The target is a SirA family protein from Tistrella: MQAGTTGAGEPQSPGNFQAPGNPQAPANPQAPGNPDGPVALVVDAEGLVCPWPVLKARKALNTLAAGAVIEVIATDPASYIDIPAFCDTGGHVLLDQRRDGPRFVYRVRKGAGD

The starting binder is an antibody Fv: VH: QVQLQESGPGLVKPSETLSLTCTVSGFSISTNAWHWVRQAPGKGLEWLGVIMHGIFDYYNTPFTSRLTISVDTSKNQFSLKLSSVTAADTAVYYCARLSYFAFDHWGQGTLVTVSS VL: EIVLTQSPDFQSVTPKEKVTITCRASQSVDEFLHWYQQKPDQSPKLLIKHASTLESGIPSRFSGSGSGTDFTLTINSLEAEDAATYYCQQQFSRPATFGQGTKLEIK

Folding the sequences together gives this model.
């Protein structure tokens, strides 16, 4: 969801109903450093070992519509082969795969399943 | 199409090092993880370990002190060294590729006999 | 490590019969249980992946079912070339492990 970009009126006019809770979250719905656009869900798989990063990614994608993007954060280096293989098998698009210190970060777009 | 081929000596003396190479064709060795599996005569399959170049390796617990798996990217090969072998290490050795938890490609296997 | 136990160890079978082989895991492997066929002096060949997905090029008389700890490989109308040893395998968690094998022979 793009939060209230339309003017509020539709919405998007400034001061929108952007879930006005924590201003930091609504004030920047696209976090800096997200070149692939909005992330519908962040999957935290830190500290989990194979197969759990893949299972959590699968569960997250199952709740989303085709075209949605998730970000997966893992620390198990086996995820570096497992996440791409999961995408290939499931017809998803691996948009980004990088190392960030002790973390591996993936961006995955859900494919148009049958 | 991906093909794997094992090579190396078929006879190794006890206490020496078993050394095998798997040549990968049709796919870059740097973009996947590669496995060794063995099968003693008349016995079942035993997983030895895995390597993904530059990312990780992992050896099955009984072999952690004796096994080294390595990659030569210039030759598109990965290799196995198993030190201090005994007759119990006599087996057919297979290299294999795992894709989403299943071994979808296997080499033809090479028999290594450990004998005096 | 996860132990896979197959049943039976050996079966003498008649062509055209239905054959069922089971594999039980010592703890859940979700859907990540795979079946291989190995003929004498050949490498293993993947038949069924992820419990029930038939690998490309494998005849449709082969099927798989199950999830969690209990899995079945079925050959619906056995053919002579199906005489082989069959293995189940998992890498739901490392190390990868294999069942002890089921040898099928033709009567």
């Amino acid at each position: 969801m793009q939060a209230g970009t339309t003017g509020a009126g539709e919405p998007q006019s400034p001061g929108n109903f952007q879930a006005p809770g924590n201003p930091q979250a609504p004030a920047n719905p696209q976090a800096p450093g997200n070149p692939d656009g909005p992330v519908a869900l962040v999957v935290d798989a830190e500290g989990l070992v194979c197969p759990w990063p893949v299972l959590k990614a699968r569960k997250a994608l199952n709740t989303l519509a085709a075209g949605a993007v998730i970000e997966v954060i893992a620390t198990d280096p086996a995820s570096y082969i497992d996440i791409p293989a999961f995408c290939d098998t499931g017809g998803h698009v691996l948009l980004d795969q990088r190392r960030d210190g002790p973390r591996f970060v993936y961006r995955v777009r859900k494919g148009a399943g049958d | 199409q991906v093909q794997l081929q094992e090579s190396g000596p078929g006879l190794v003396k006890p206490s020496e090092t078993l050394s095998l190479t798997c040549t990968v064709s049709g796919f870059s060795i740097s973009t996947n993880a590669w496995h060794w599996v063995r099968q003693a005569p008349g016995k079942g399959l035993e997983w030895l370990g895995v390597i993904m170049h530059g990312i990780f390796d992992y050896y099955n617990t009984p072999f952690t002190s004796r096994l080294t798996i390595s990659v030569d990217t210039s030759k598109n090969q990965f290799s196995l060294k198993l030190s201090s072998v005994t007759a119990a290490d006599t087996a057919v050795y297979y290299c294999a590729r795992l894709s989403y938890f299943a071994f979808d490609h296997w080499g033809q296997g090479t028999l290594v006999t450990v004998s005096s | 490590e996860i132990v896979l136990t197959q049943s039976p160890d050996f079966q003498s079978v008649t062509p055209k019969e239905k054959v069922t082989i089971t594999c039980r895991a010592s703890q859940s492997v979700d859907e990540f249980l795979h079946w291989y066929q190995q003929k004498p002096d050949q490498s293993p060949k993947l038949l069924i992946k992820h419990a029930s997905t038939l690998e490309s090029g494998i005849p449709s008389r082969f099927s798989g079912s199950g999830s969690g700890t209990d899995f079945t490989l079925t050959i619906n109308s056995l053919e002579a070339e199906d005489a082989a040893t069959y293995y189940c395998q998992q890498q739901f968690s490392r190390p990868a492990t294999f069942g002890q094998g089921t040898k099928l022979e033709i009567k």

The site comprises a helical stretch of the target from Trp52 to Arg58, the adjoining loop residues Cys50 and Pro51, a second helical region from Pro77 to Thr89, and nearby Asp76 and Arg99. Binder residues carry H: (heavy chain) or L: (light chain), target residues have no prefix, and numbering is sequential along each chain. All structures and outcomes here are computed predictions, untested by experiment. Each variant is built on and compared with the incumbent, the best design so far.

Variant 1 swaps H:Ala33 to Tyr and H:Phe56 to Tyr. The alanine rests on Ile81, and the phenylalanine on Pro77, Ala78 and Ile81. Set against the incumbent, its predicted binding is far inferior. No reliable pose emerges. Tyrosine at H:33 may be too bulky beside Ile81, but that swap is not tested alone.

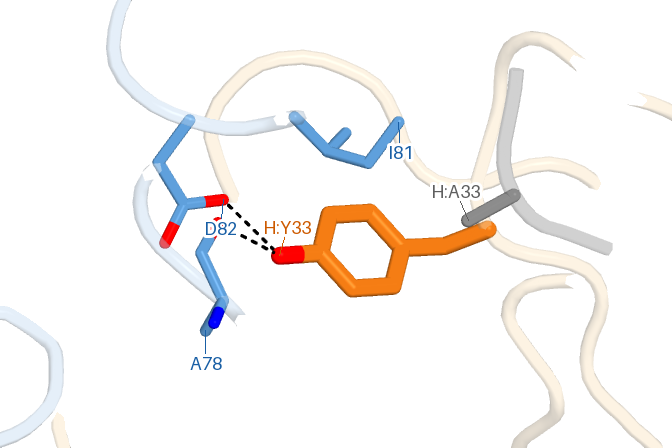
H:Ala33 to Tyr, with the old side chain gray, the new one orange, and target residues Ala78, Ile81 and Asp82 blue. In every panel, a dashed line is a polar contact in that particular model; only those that persist from model to model count as bonds in the text.

Variant 2 swaps H:Ser99 to Tyr in CDR-H3, where the serine has no stable target contact. Affinity is estimated to be far higher, and this becomes the incumbent. The tyrosine lies against Ala85 and Asp88 and hydrogen bonds to the latter, probably spanning a gap that serine cannot. As the pose shifts, H:Ile55 reaches Pro77, while H:Met52 leaves Tyr80 and the H:Gly54 backbone loses its hydrogen bond to Arg99.

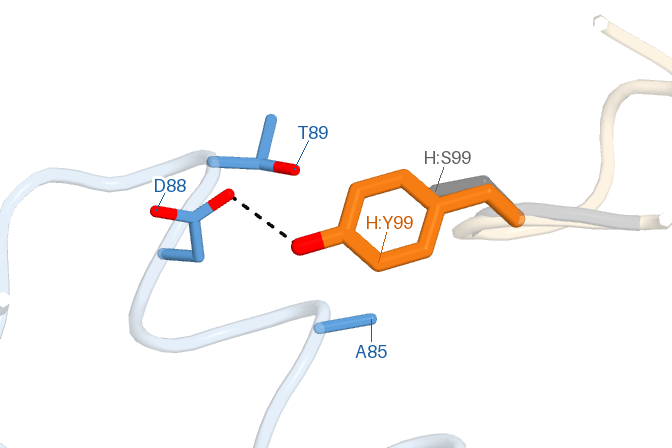
H:Ser99 to Tyr near Ala85, Asp88 and Thr89, with the old binder superposed on the new pose.

Variant 3 combines H:Phe56 to Tyr with L:Asp30 to Phe. The old residues provide packing against Pro77 and Ala78 and a salt bridge to Arg58, respectively. Modelled binding strength persists about unchanged, and the incumbent stays. H:Tyr56 keeps the same partners, L:Phe30 meets Trp52, and L:Glu31 now pairs with Arg58. The gains and losses may roughly cancel.

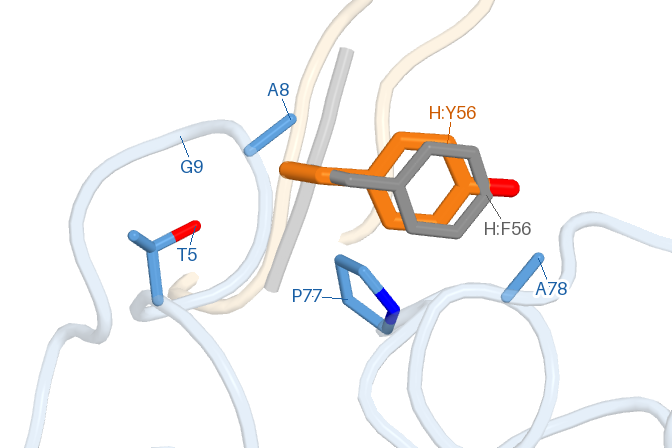
H:Phe56 to Tyr near Pro77 and Ala78.

Variant 4 swaps L:Phe32 to Tyr in CDR-L1, where the ring only grazes Leu55 and Arg58. The prediction places it below the incumbent. The tyrosine nevertheless sits against Leu55 and hydrogen bonds to Arg58, and the shifted pose adds polar contacts elsewhere. These contacts do not explain the decline.

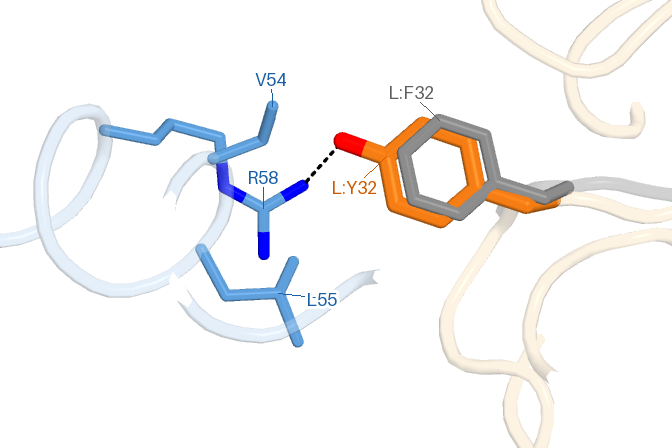
L:Phe32 to Tyr near Val54, Leu55 and Arg58.

Variant 5 swaps H:Thr31 to Gly and H:Met52 to Ser. The threonine brushes Ile81, and the methionine packs against it. The pair is predicted to be binding-neutral and is not kept. Both smaller residues preserve those contacts, and H:Ile55 also settles on Ile81, suggesting that covering it does not require a long side chain at H:52.

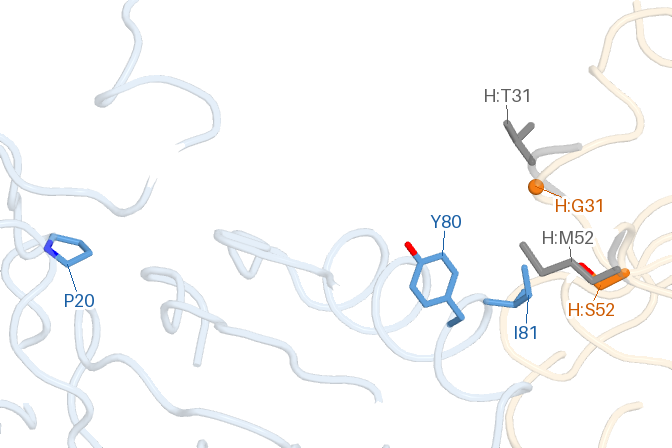
H:Met52 to Ser and H:Thr31 to Gly near Tyr80 and Ile81.

Variant 6 swaps L:Glu31 to Tyr, replacing a residue in only marginal contact with Arg58 in the incumbent. With this swap, the binder is expected to underperform the incumbent. The tyrosine lies along Arg58 and hydrogen bonds to it, while L:Phe92 moves from Leu55 to Trp52. Losing a negative charge near the arginine may cost more than the neutral ring returns.

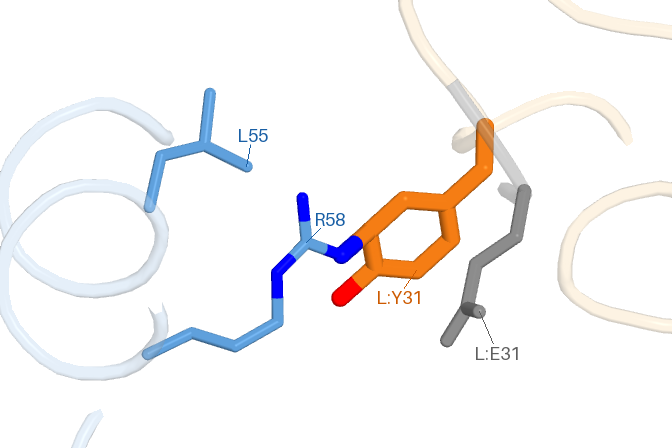
L:Glu31 to Tyr near Leu55 and Arg58.

Variant 7 swaps H:Phe101 to Val in CDR-H3, where the ring contacts Cys50, Pro51 and Asp82. Its computed binding is far inferior to the incumbent's. The complex cannot be modelled with confidence. A short, branched side chain probably cannot fill the space between the target's loop and helix as the ring does.

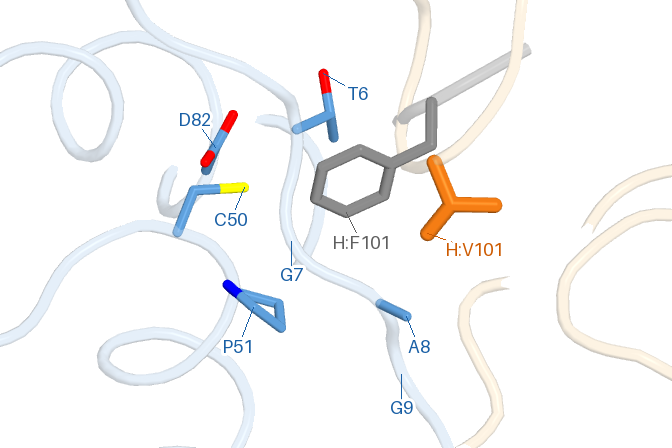
H:Phe101 to Val near Cys50, Pro51 and Asp82.

Variant 8 swaps H:Tyr58 to Arg, at a CDR-H2 position without consistent target contact. Estimated affinity is lower than the incumbent's. The arginine only skims Asp76 and Pro77 and forms no salt bridge. It may add a poorly compensated charge, or remove a ring that supports the loop.

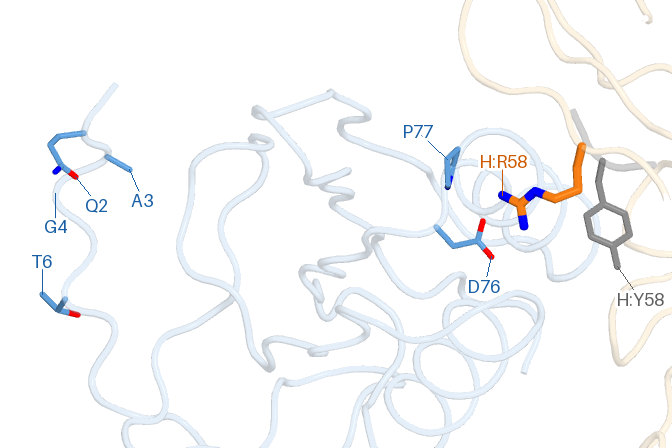
H:Tyr58 to Arg near Asp76 and Pro77.

Variant 9 combines H:Met52 to Ala with H:Phe56 to Tyr, both in CDR-H2. The methionine touches Ile81, and the phenylalanine Pro77 and Ala78. Predicted binding strength grows, and both swaps are carried forward. The new residues keep those partners, while a shift brings H:Ile55 onto Ile81, H:Phe101 onto Val54, and L:Glu31 into a salt bridge with Arg58. A small nonpolar residue may fit better against Ile81. However, variant 5 gains the same contacts without benefit, and neither swap can be credited alone.

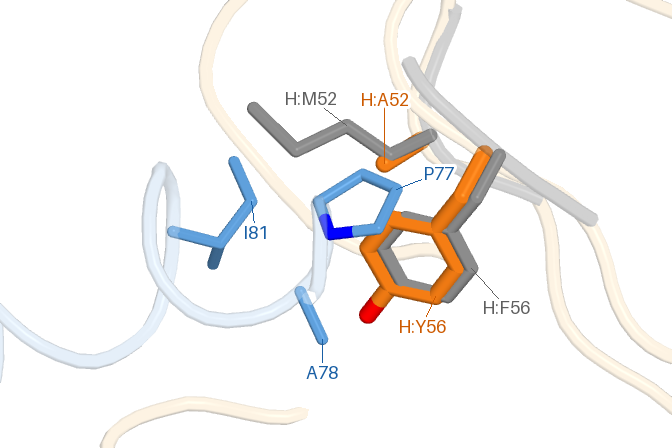
H:Phe56 to Tyr and H:Met52 to Ala near Pro77, Ala78 and Ile81, with the old binder superposed on the new pose.

Variant 10 swaps L:Thr53 to Trp and L:Phe92 to Trp. The threonine in CDR-L2 has no regular partner, whereas the phenylalanine in CDR-L3 covers Pro51, Trp52 and Leu55. The calculation ranks the pair below the incumbent. L:Trp92 retains those contacts and L:Trp53 reaches Thr89, so the contacts leave the loss unexplained, and either bulky ring could be responsible.

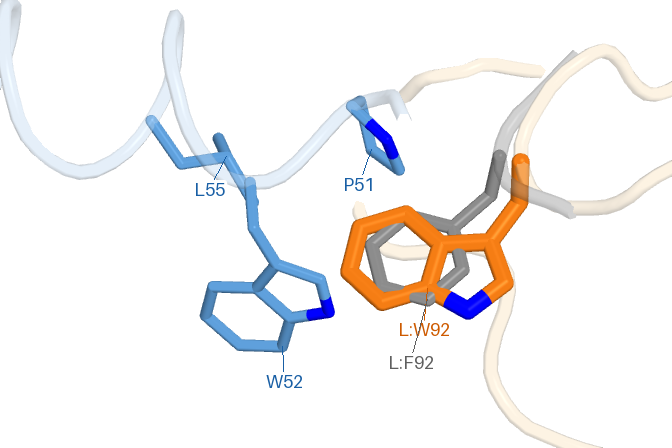
L:Phe92 to Trp near Pro51, Trp52 and Leu55.

Variant 11 swaps H:Tyr99 to Leu, replacing the ring that rests on Ala85 and hydrogen bonds to Asp88. For this binder, the swap is predicted to hinder binding. Leucine scarcely reaches Ala85, and its side chain cannot hydrogen bond. The position appears to reward reach and a polar tip over hydrophobicity alone.

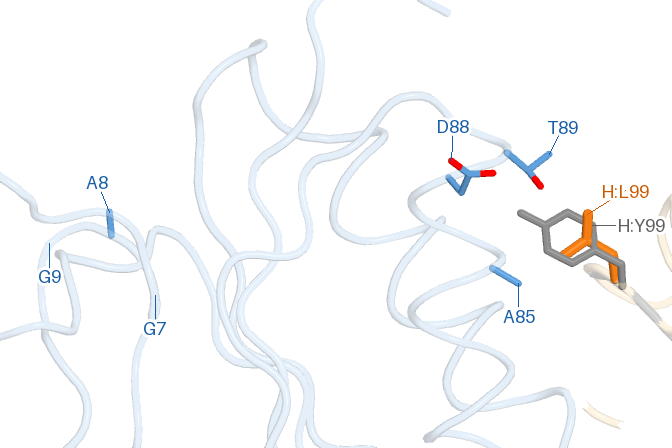
H:Tyr99 to Leu near Ala85, Asp88 and Thr89.

Variant 12 combines H:Ile55 to Phe with H:Tyr99 to Phe. The isoleucine sits among Pro77, Tyr80 and Ile81, and the tyrosine engages Ala85 and Asp88. With both swaps, the binder is expected to fall far short of the incumbent. H:Phe55 retains only Tyr80, H:Phe99 retains Ala85 without the bond to Asp88, and H:Ala52 leaves Ile81. Poorer CDR-H2 packing and the missing hydroxyl may both contribute.

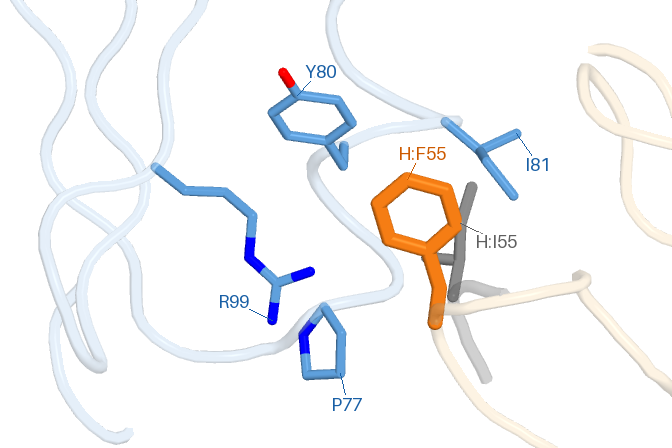
H:Ile55 to Phe near Pro77, Tyr80, Ile81 and Arg99.

Variant 13 swaps L:Lys49 to Ala and L:Phe92 to Val. The framework lysine makes no lasting target contact, while the phenylalanine meets Pro51, Trp52 and Leu55. Predicted binding is indistinguishable from that of the incumbent, which is retained. L:Ala49 also lacks a partner and L:Val92 touches only Pro51, while H:Gly54 regains its backbone bond to Arg99. A ring at L:92 seems dispensable, at least in this combination.

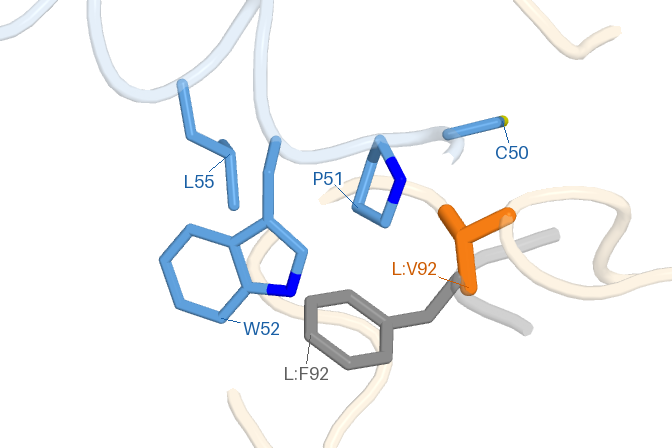
L:Phe92 to Val near Cys50, Pro51, Trp52 and Leu55.

Variant 14 swaps H:Thr31 to Gly and H:Asp57 to Glu. The threonine lightly touches Ile81, and the aspartate has no steady partner on the target. Affinity is estimated to be higher, and both swaps enter the incumbent. Neither position gains a contact, but the pose shifts and H:Tyr56 reaches Ile81. The effect is probably indirect, perhaps through loop shape, and cannot be assigned to one swap.

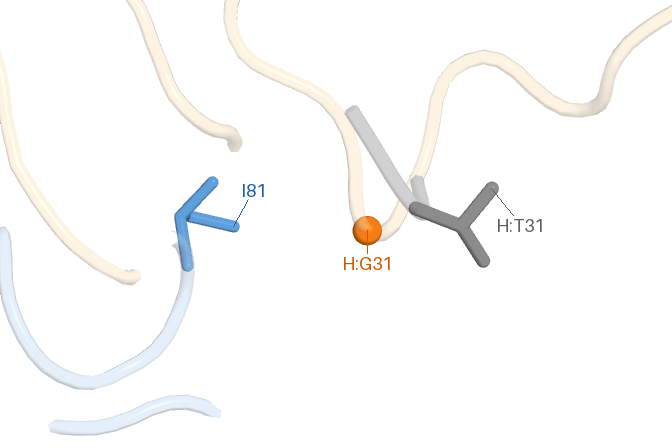
H:Thr31 to Gly near Ile81, with the old binder superposed on the new pose.

Variant 15 combines H:Tyr56 to His with H:Phe101 to Lys. The tyrosine covers Pro77, Ala78 and Ile81, and the phenylalanine Cys50, Pro51, Val54 and Asp82. Modelled binding strength shrinks sharply, and no dependable pose is obtained. Burying lysine in a largely nonpolar space is probably costly despite nearby Asp82. This agrees with variant 7, although the histidine may also contribute.

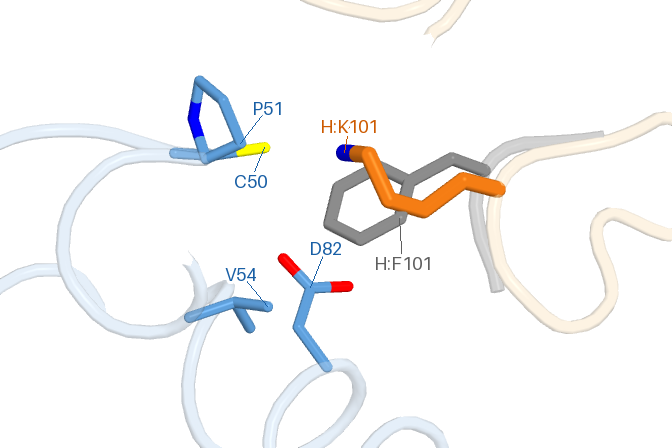
H:Phe101 to Lys near Cys50, Pro51, Val54 and Asp82, with the variant superposed on the earlier design's pose.

Variant 16 swaps L:Asp30 to Ile in CDR-L1, where the aspartate forms a salt bridge with Arg58. The prediction places it above the incumbent, and the swap is kept. Isoleucine leans on Trp52, L:Glu31 still pairs with Arg58, and L:Phe92 slips off Leu55. Nonpolar packing may be worth more here than a second acid facing the arginine. Phenylalanine also reaches Trp52 in variant 3 without a net gain, so shape or the surrounding swaps may matter.

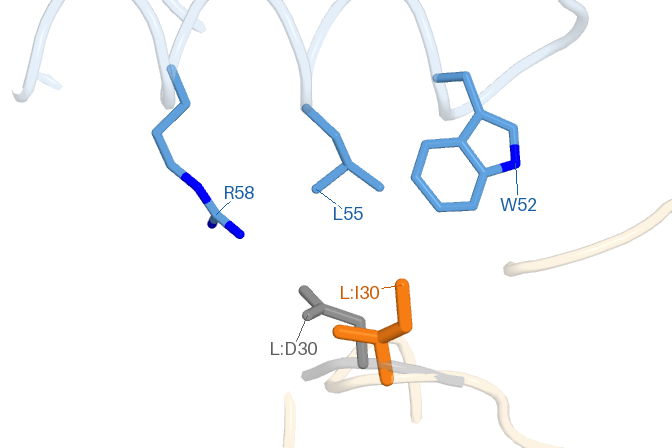
L:Asp30 to Ile near Trp52, Leu55 and Arg58.

Variant 16 is the best design overall and is predicted to bind far better than the start, with a confidently modelled interface. It carries H:Thr31 to Gly, H:Met52 to Ala, H:Phe56 to Tyr, H:Asp57 to Glu, H:Ser99 to Tyr and L:Asp30 to Ile.

Its sequence is: VH: QVQLQESGPGLVKPSETLSLTCTVSGFSISGNAWHWVRQAPGKGLEWLGVIAHGIYEYYNTPFTSRLTISVDTSKNQFSLKLSSVTAADTAVYYCARLYYFAFDHWGQGTLVTVSS VL: EIVLTQSPDFQSVTPKEKVTITCRASQSVIEFLHWYQQKPDQSPKLLIKHASTLESGIPSRFSGSGSGTDFTLTINSLEAEDAATYYCQQQFSRPATFGQGTKLEIK

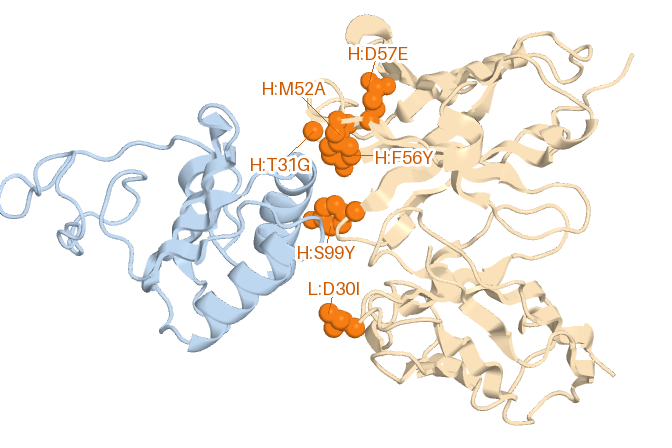
The whole final complex, with the target pale blue, the binder pale orange, and side chains that differ from the start as orange spheres.

Against this target, the predictions favor an aromatic CDR-H3. Tyrosine at H:99 reaches Ala85 and hydrogen bonds to Asp88, and phenylalanine at H:101 fits among Cys50, Pro51, Val54 and Asp82. H:Tyr100 covers Val54, Ala85, Phe86 and Thr89, although it is never varied. In CDR-H2, the favored combination around Pro77 and Ile81 is a small residue at H:52, a branched aliphatic one at H:55 and a ring at H:56, with the H:Gly54 backbone bonding to Arg99. On the light chain, the predictions favor isoleucine at L:30 for Trp52, an acid at L:31 for Arg58, and phenylalanine at L:32 for Pro51 and Leu55.

The predictions disfavor aliphatic replacements for the rings at H:99 and H:101, tyrosine at L:31 or L:32, and arginine at H:58. Evidence from paired swaps, which is less direct, also argues against large rings at H:33 and H:55, lysine at H:101, and tryptophans together at L:53 and L:92. Added contacts alone are a poor guide, since several variants gain them while their predicted binding weakens.